# Binder design against a RES domain-containing protein

The target was a RES domain-containing protein from a Gammaproteobacteria bacterium.

Target sequence: MWHAPVVLLWRLYRQAHGPGLDGAGGLHAAGRWHELGSPVVYFGASAAIVVLEKLAHINPDALPIDLILTRFEADISAEELTDFDGLHDLTQTRARGEQFLKAKNACVLCVPSIVLPEEHNLVFNPLHPDASKLQPVHHRSFTFDGRLLQGHASPASLRGSGAGERARGFGYGCNLT

Starting minibinder sequence: MPLTPEELREALQNLFIDRYGSPLPPEDVVLSPAAVIEILKRHGLLTEEFFEEYREALEAMGVTLEDVRR

Backbone model:
Amino acid sequence: MWHAPVVLLWRLYRQAHGPGLDGAGGLHAAGRWHELGSPVVYFGASAAIVVLEKLAHINPDALPIDLILTRFEADISAEELTDFDGLHDLTQTRARGEQFLKAKNACVLCVPSIVLPEEHNLVFNPLHPDASKLQPVHHRSFTFDGRLLQGHASPASLRGSGAGERARGFGYGCNLT
Amino acid sequence: MPLTPEELREALQNLFIDRYGSPLPPEDVVLSPAAVIEILKRHGLLTEEFFEEYREALEAMGVTLEDVRR
Repeated sequence: MWHAPVVLLWRLYRQAHGPGLDGAGGLHAAGRWHELGSPVVYFGASAAIVVLEKLAHINPDALPIDLILTRFEADISAEELTDFDGLHDLTQTRARGEQFLKAKNACVLCVPSIVLPEEHNLVFNPLHPDASKLQPVHHRSFTFDGRLLQGHASPASLRGSGAGERARGFGYGCNLT
Repeated sequence: MPLTPEELREALQNLFIDRYGSPLPPEDVVLSPAAVIEILKRHGLLTEEFFEEYREALEAMGVTLEDVRR
């Protein structure tokens, strides 16, 4: 027996803050596919792309110990981004994402990941009437494999990047660069 | 030793992502001045001393001394 496909959505987040499904972060920051003030949630279309995007910006000296990887499923409408040349132009990506959010013709917009464009992110509209269909179906604690962290430089911390001991974390190997 | 402007921006982005989750991908996150002010306030850093130390970076993010004094 064949079932109609559901949309699979992956998100990596801190347990302390939850998955942010109301999109409140969009009220406080613009992103690639939304303007400041738009509620929005970004998911990965696969676990791998979510992990890769987090890895690209990880701070190994302030690595969260409470990361949760969750797969969501929803019988929701999806729009595919087609014939779009503006991926590297934030003015164009933001305009396109805002058009999607305002139209509410679909619950998610499937867009290329800028990190690896063969993979996709899902721009989820929490204000869409079907947004409540989103259900977590599996979750687990997440820890990066240590081999993935060997080449990362430590980003600065507000508590004092020049405090000496943080510089020792900079000694991670560079096998990932 | 003070952070560079880029280091401060990255630190603020990391605090935002830590609180709200990443609106993936993280490099696309552009914090509003109000978000920067709120993060600084939550961490006890919305002070004239901190602003003067990081004036160039905070002004580049749209934060003014008047915002600190408000």

All structures and effects on binding described here were computed from predictions of the interface, not measured.

1. L24Q was predicted to strengthen binding greatly, and this variant became the parent. The starting design, with leucine at this loop position, had no reliable placement on the target. Gln24 hydrogen-bonded to the backbone of target Arg32 and lay against target Tyr42. Its amide probably fixed the loop through a directional bond that a leucine side chain cannot make.

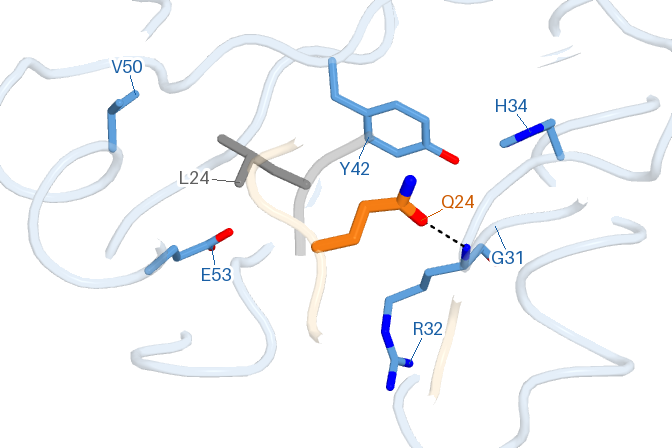
L24Q near target Gly31, Arg32 and Tyr42, with the old side chain in gray, the new one in orange and target residues in blue. The close-ups each come from a single predicted structure, whose polar contacts are dashed; the text goes by what most predictions agree on, which may be fewer bonds.

2. G21V was predicted to be strongly deleterious and was dropped. In the parent, the backbone of loop residue Gly21 hydrogen-bonded to target Arg11, whereas the variant could not be placed with confidence. Branched valine may have crowded the site or resisted a backbone conformation that glycine adopts easily.

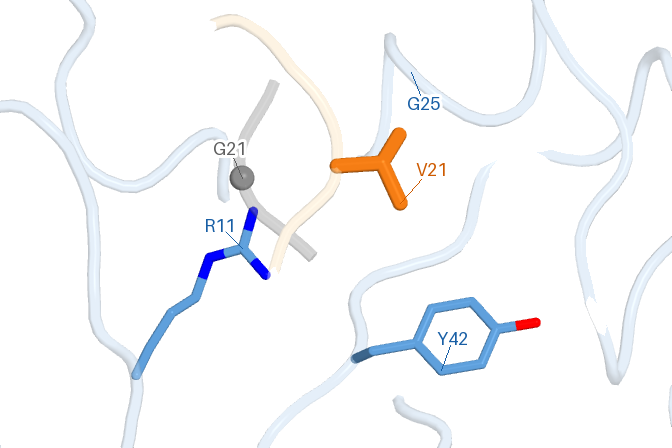
G21V laid onto the parent's pose, beside target Arg11, Gly25 and Tyr42.

3. With D18E and D28V together, the modelled interface deteriorated, so the parent stayed. In helix 1, Glu18 preserved the aspartate's salt bridge to target Arg14. In the loop, Val28 kept a backbone hydrogen bond to target Arg94 but traded the salt bridge with target Arg32 for contact with target Leu90. Binder Pro25 also left target Ile114. The missing charge pair was a plausible cause, although neither replacement was tested alone.

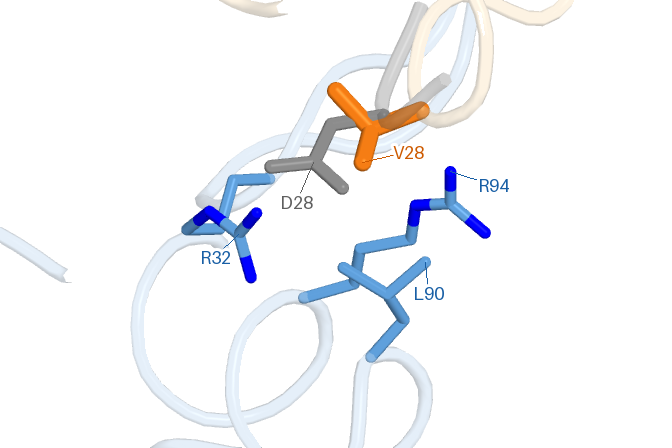
D28V among target Arg32, Leu90 and Arg94.

4. Combining Q24L with P26T gave a much poorer predicted binder, which was set aside. Leu24 still touched target Tyr42 but lost the hydrogen bond to the Arg32 backbone. New hydrogen bonds to target His57, from Thr26 and the Leu24 backbone, did not compensate. This agreed with variant 1, though losing the rigid proline may also have mattered.

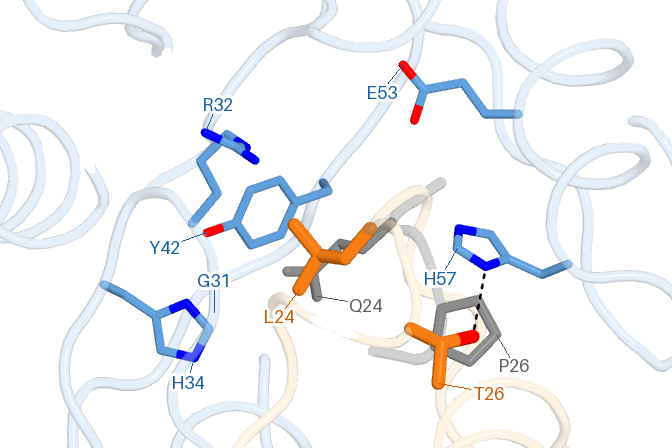
Q24L and P26T with target Arg32, Tyr42 and His57.

5. L3A with A35V was predicted to weaken binding, and neither was kept. Position 3, in the N-terminal loop, had no persistent target contact before or after. In helix 2, Val35 rested on target His28 just as alanine had. The contacts left the decline unexplained.

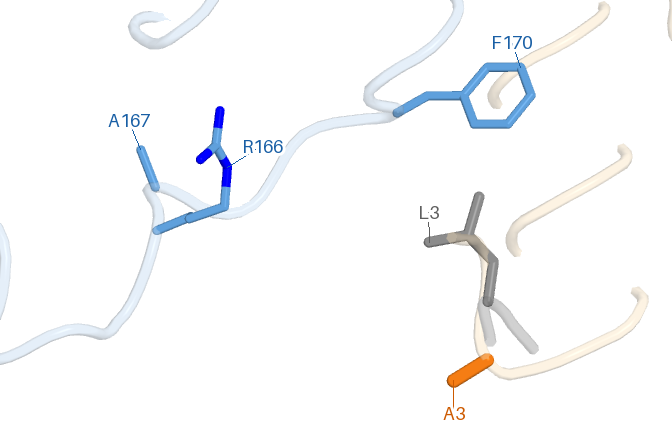
L3A with target Arg166, Ala167 and Phe170.

6. Under S32G the modelled interface deteriorated sharply, and serine was retained. Loop residue Ser32 had hydrogen-bonded to the backbone of target His28 through both its own backbone and its hydroxyl, while touching target Leu36. The variant had no dependable binding mode, perhaps because glycine removed the hydroxyl and loosened the loop.

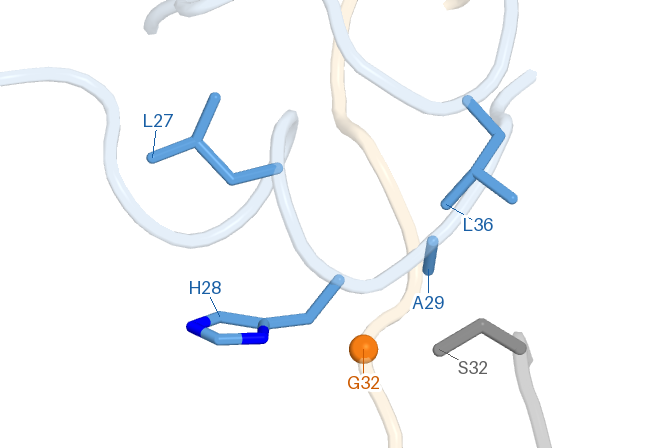
S32G superimposed on the parent's pose, near target His28 and Leu36.

7. D18V plus D28Y was predicted to be highly deleterious and went no further. The binder's aspartates had formed salt bridges with target Arg14 and Arg32, respectively. With both charges gone, the model found no convincing placement. Uncharged side chains probably suited these arginines poorly, but the blame could not be divided between them.

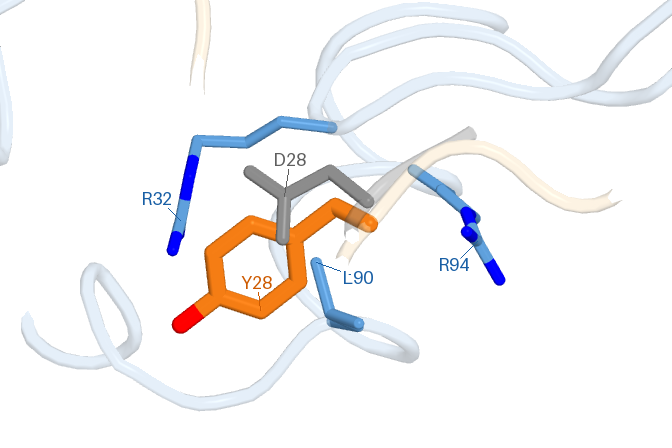
D28Y alongside target Arg32, Leu90 and Arg94.

8. The variant carrying L15F and H43M was a poorer predicted binder, leaving the parent in place. Leu15 in helix 1 had grazed target Leu176, and His43 in helix 2 had rested against it. Neither new side chain held a consistent target contact, so these hydrophobic replacements apparently found no surface to cover.

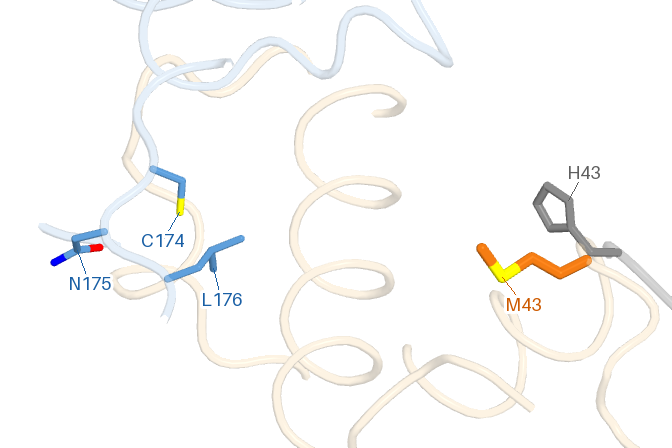
H43M near target Cys174, Asn175 and Leu176.

9. E27K and S32L together were predicted to weaken binding severely and were discarded. Loop residue Glu27 had only brushed target His57, whereas Ser32 had been bonded to the backbone of target His28. The variant's placement was uncertain. As in variant 6, losing the hydroxyl could account for this, though the charge reversal may have contributed.

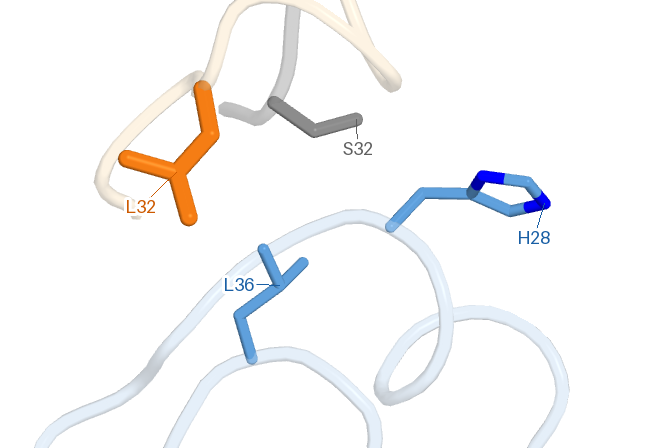
S32L beside target His28 and Leu36.

10. D28N alone produced a far poorer predicted binder and was not adopted. Asparagine resembles aspartate in shape but cannot form its salt bridge with target Arg32, and the model no longer settled on a binding mode. This suggested that the negative charge mattered. Charge was probably not the whole explanation, since the Val28 variant had stayed docked without it.

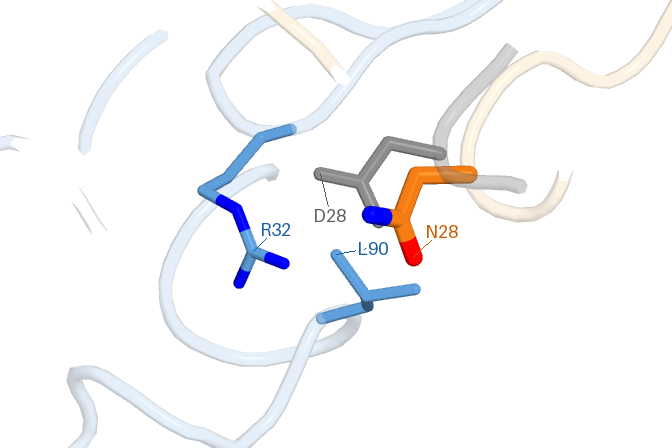
D28N with target Arg32 and Leu90.

11. With N14I and P23G, the modelled interface improved, and this variant became the parent. In helix 1, Ile14 kept the asparagine's glancing contact with target His57 and added one with target Pro155. In the loop, Pro23 had lain against target Tyr42 and Glu53, while Gly23 only skimmed Glu53. Binder Arg19 gained a hydrogen bond to target His17. A more hydrophobic helix face or a more flexible loop might have helped, but the two were not separated.

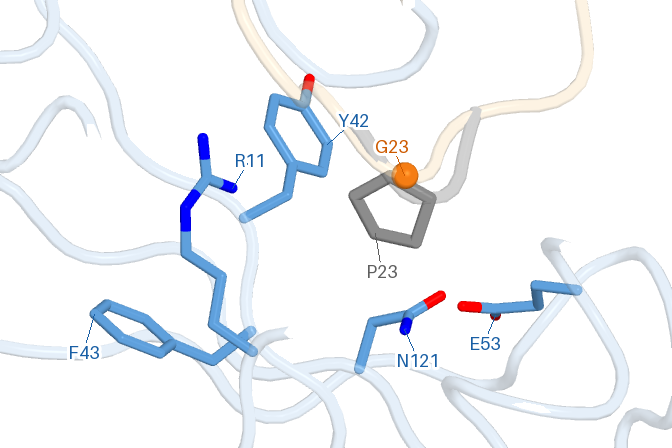
P23G near target Arg11, Tyr42 and Glu53.

12. R19Y was predicted to be deleterious, so arginine stayed in helix 1. Tyr19 still leaned on target His17 but lacked the arginine's hydrogen bond, and binder Gln24 lost contact with target Gly31. The stiffer aromatic side chain may have fitted less well than the long, flexible arginine.

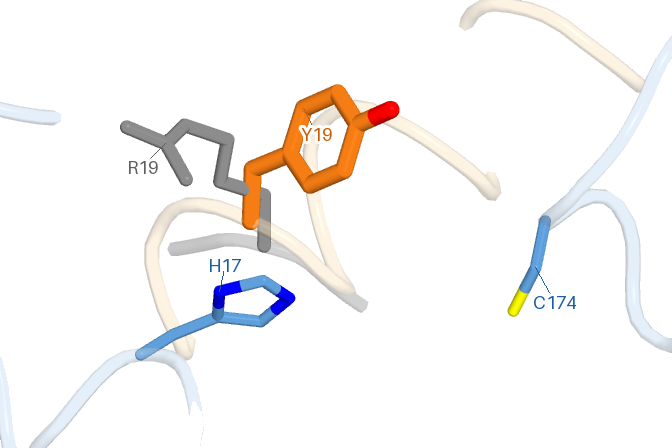
R19Y beside target His17 and Cys174.

13. L15E was predicted to be neutral, and the parent was unchanged. Leu15 had no lasting target contact, whereas Glu15 formed a salt bridge with target Arg159. Binder Ala11 and His43 also reached target Ser157 and Leu158, respectively. However, Asp18 lost its packing against target Arg14, and Arg19 lost its hydrogen bond to target His17. Gains and losses seemed to cancel.

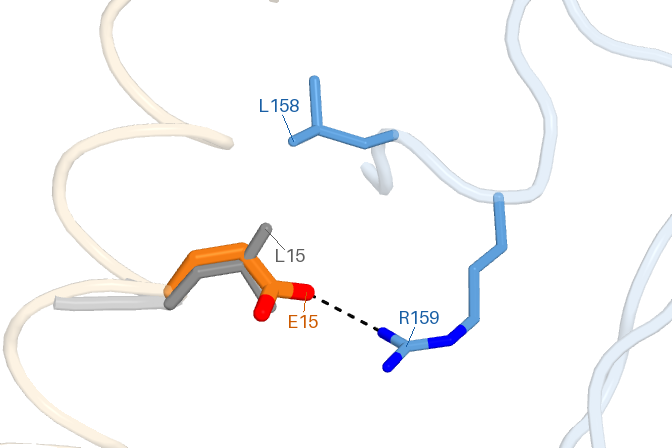
L15E with target Leu158 and Arg159.

14. L15E paired with I17L was predicted to be beneficial, and both were carried into a new parent. Glu15 again paired with target Arg159 and now also lay against Leu158. Binder Ala11 met target Ala156 and Ser157, and His43 met Leu158, although the Arg19 hydrogen bond was lost. Comparison with variant 13 pointed to I17L as the deciding addition when Glu15 was present. Yet Leu17, like isoleucine, hardly reached target His57. Its effect may have been indirect, since leucine is the better helix former and could have helped seat helix 1.

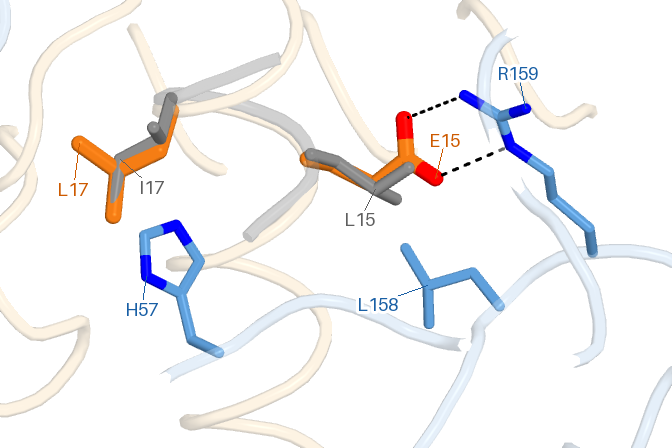
L15E and I17L with target His57, Leu158 and Arg159.

15. Q24R was predicted to weaken binding and was rejected. Arg24 remained against target Tyr42 but lost the glutamine's contact with Gly31 and its hydrogen bond to the Arg32 backbone, and the binder shifted. Arginine can donate hydrogen bonds, but its length and positive charge probably fitted poorly so near a target arginine.

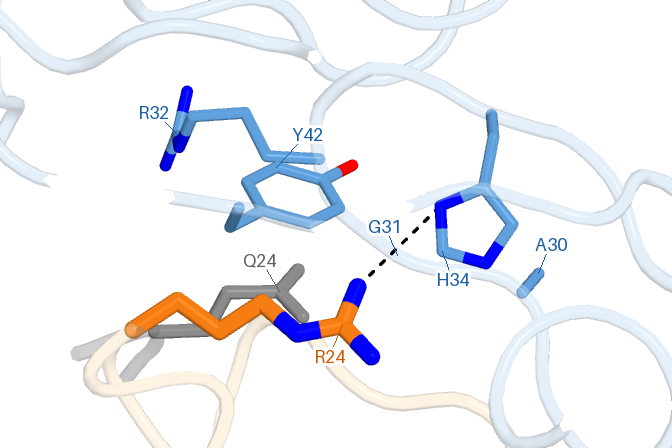
Q24R among target Gly31, Arg32 and Tyr42.

16. A35S left predicted binding essentially unchanged, and the parent kept alanine. Where Ala35 had rested on target His28, Ser35 hydrogen-bonded to that residue's backbone. Meanwhile, binder Glu15 lost its salt bridge with target Arg159. Either small side chain appeared acceptable here, and the new bond brought no net gain.

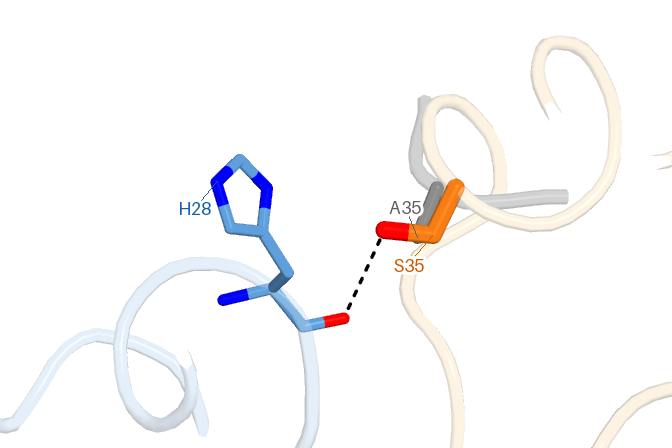
A35S next to target His28.

17. With S22L and Q24V, the modelled interface deteriorated greatly, and the parent stood. Ser22 had touched target Tyr42, but Leu22 met Gly25 instead. Val24 kept Tyr42 while losing Gly31 and the bond to the Arg32 backbone. The binder moved, separating its Leu12 from target Leu158 and its Glu15 from target Arg159. Losing the glutamine was again a likely cause, though S22L may have shared responsibility.

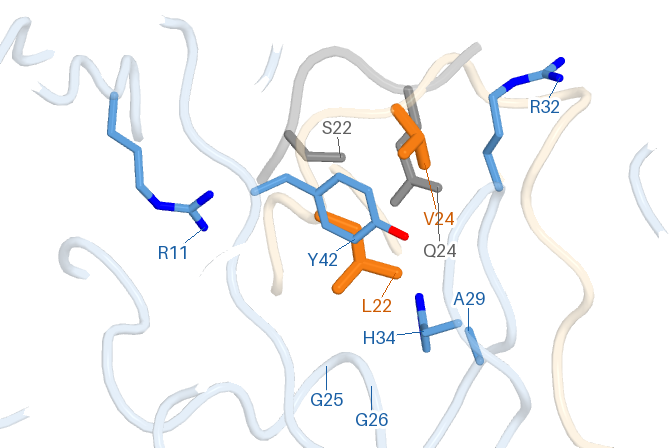
S22L and Q24V with target Gly25, Arg32 and Tyr42.

The best design overall was variant 14, which carried N14I, L15E, I17L, P23G and L24Q. It had a confidently modelled interface and was a far better predicted binder than the start.

Final sequence: MPLTPEELREALQIEFLDRYGSGQPPEDVVLSPAAVIEILKRHGLLTEEFFEEYREALEAMGVTLEDVRR

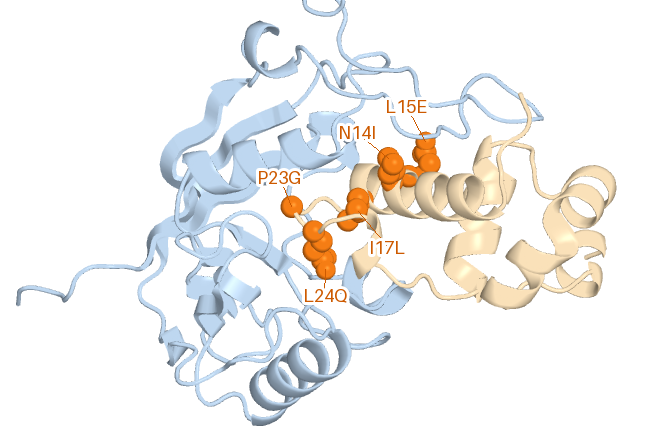
The whole final complex, with the target in pale blue, the binder in pale orange and side chains that differ from the start as orange spheres.

Against this target, the predictions favored a central binder loop with precise polar anchors. Position 24 needed glutamine, bonded to the target's Arg32 backbone beside Tyr42. Position 28 did best with aspartate facing target Arg32, position 32 with serine bonded to the target's His28 backbone, and position 21 with glycine beside target Arg11.

Along helix 1, the favored design placed acidic Asp18 and Glu15 against target Arg14 and Arg159, with Arg19 on target His17. Its nonpolar Ala11, Leu12 and Ile14 covered the target loop from Pro155 to Leu158, while Phe16 and Tyr20 lay against target Gly25 and His28, although most of these nonpolar positions were never varied. Leu17 was favored alongside Glu15, Gly23 was supported only together with Ile14, and position 35 accepted alanine or serine.

The predictions argued against adding bulk at position 21, removing the charge at 28 or the hydroxyl at 32, placing tyrosine at 19, and using hydrophobic or positive side chains at 24. An added salt bridge or hydrogen bond did not by itself improve predicted binding when other contacts were lost along the way.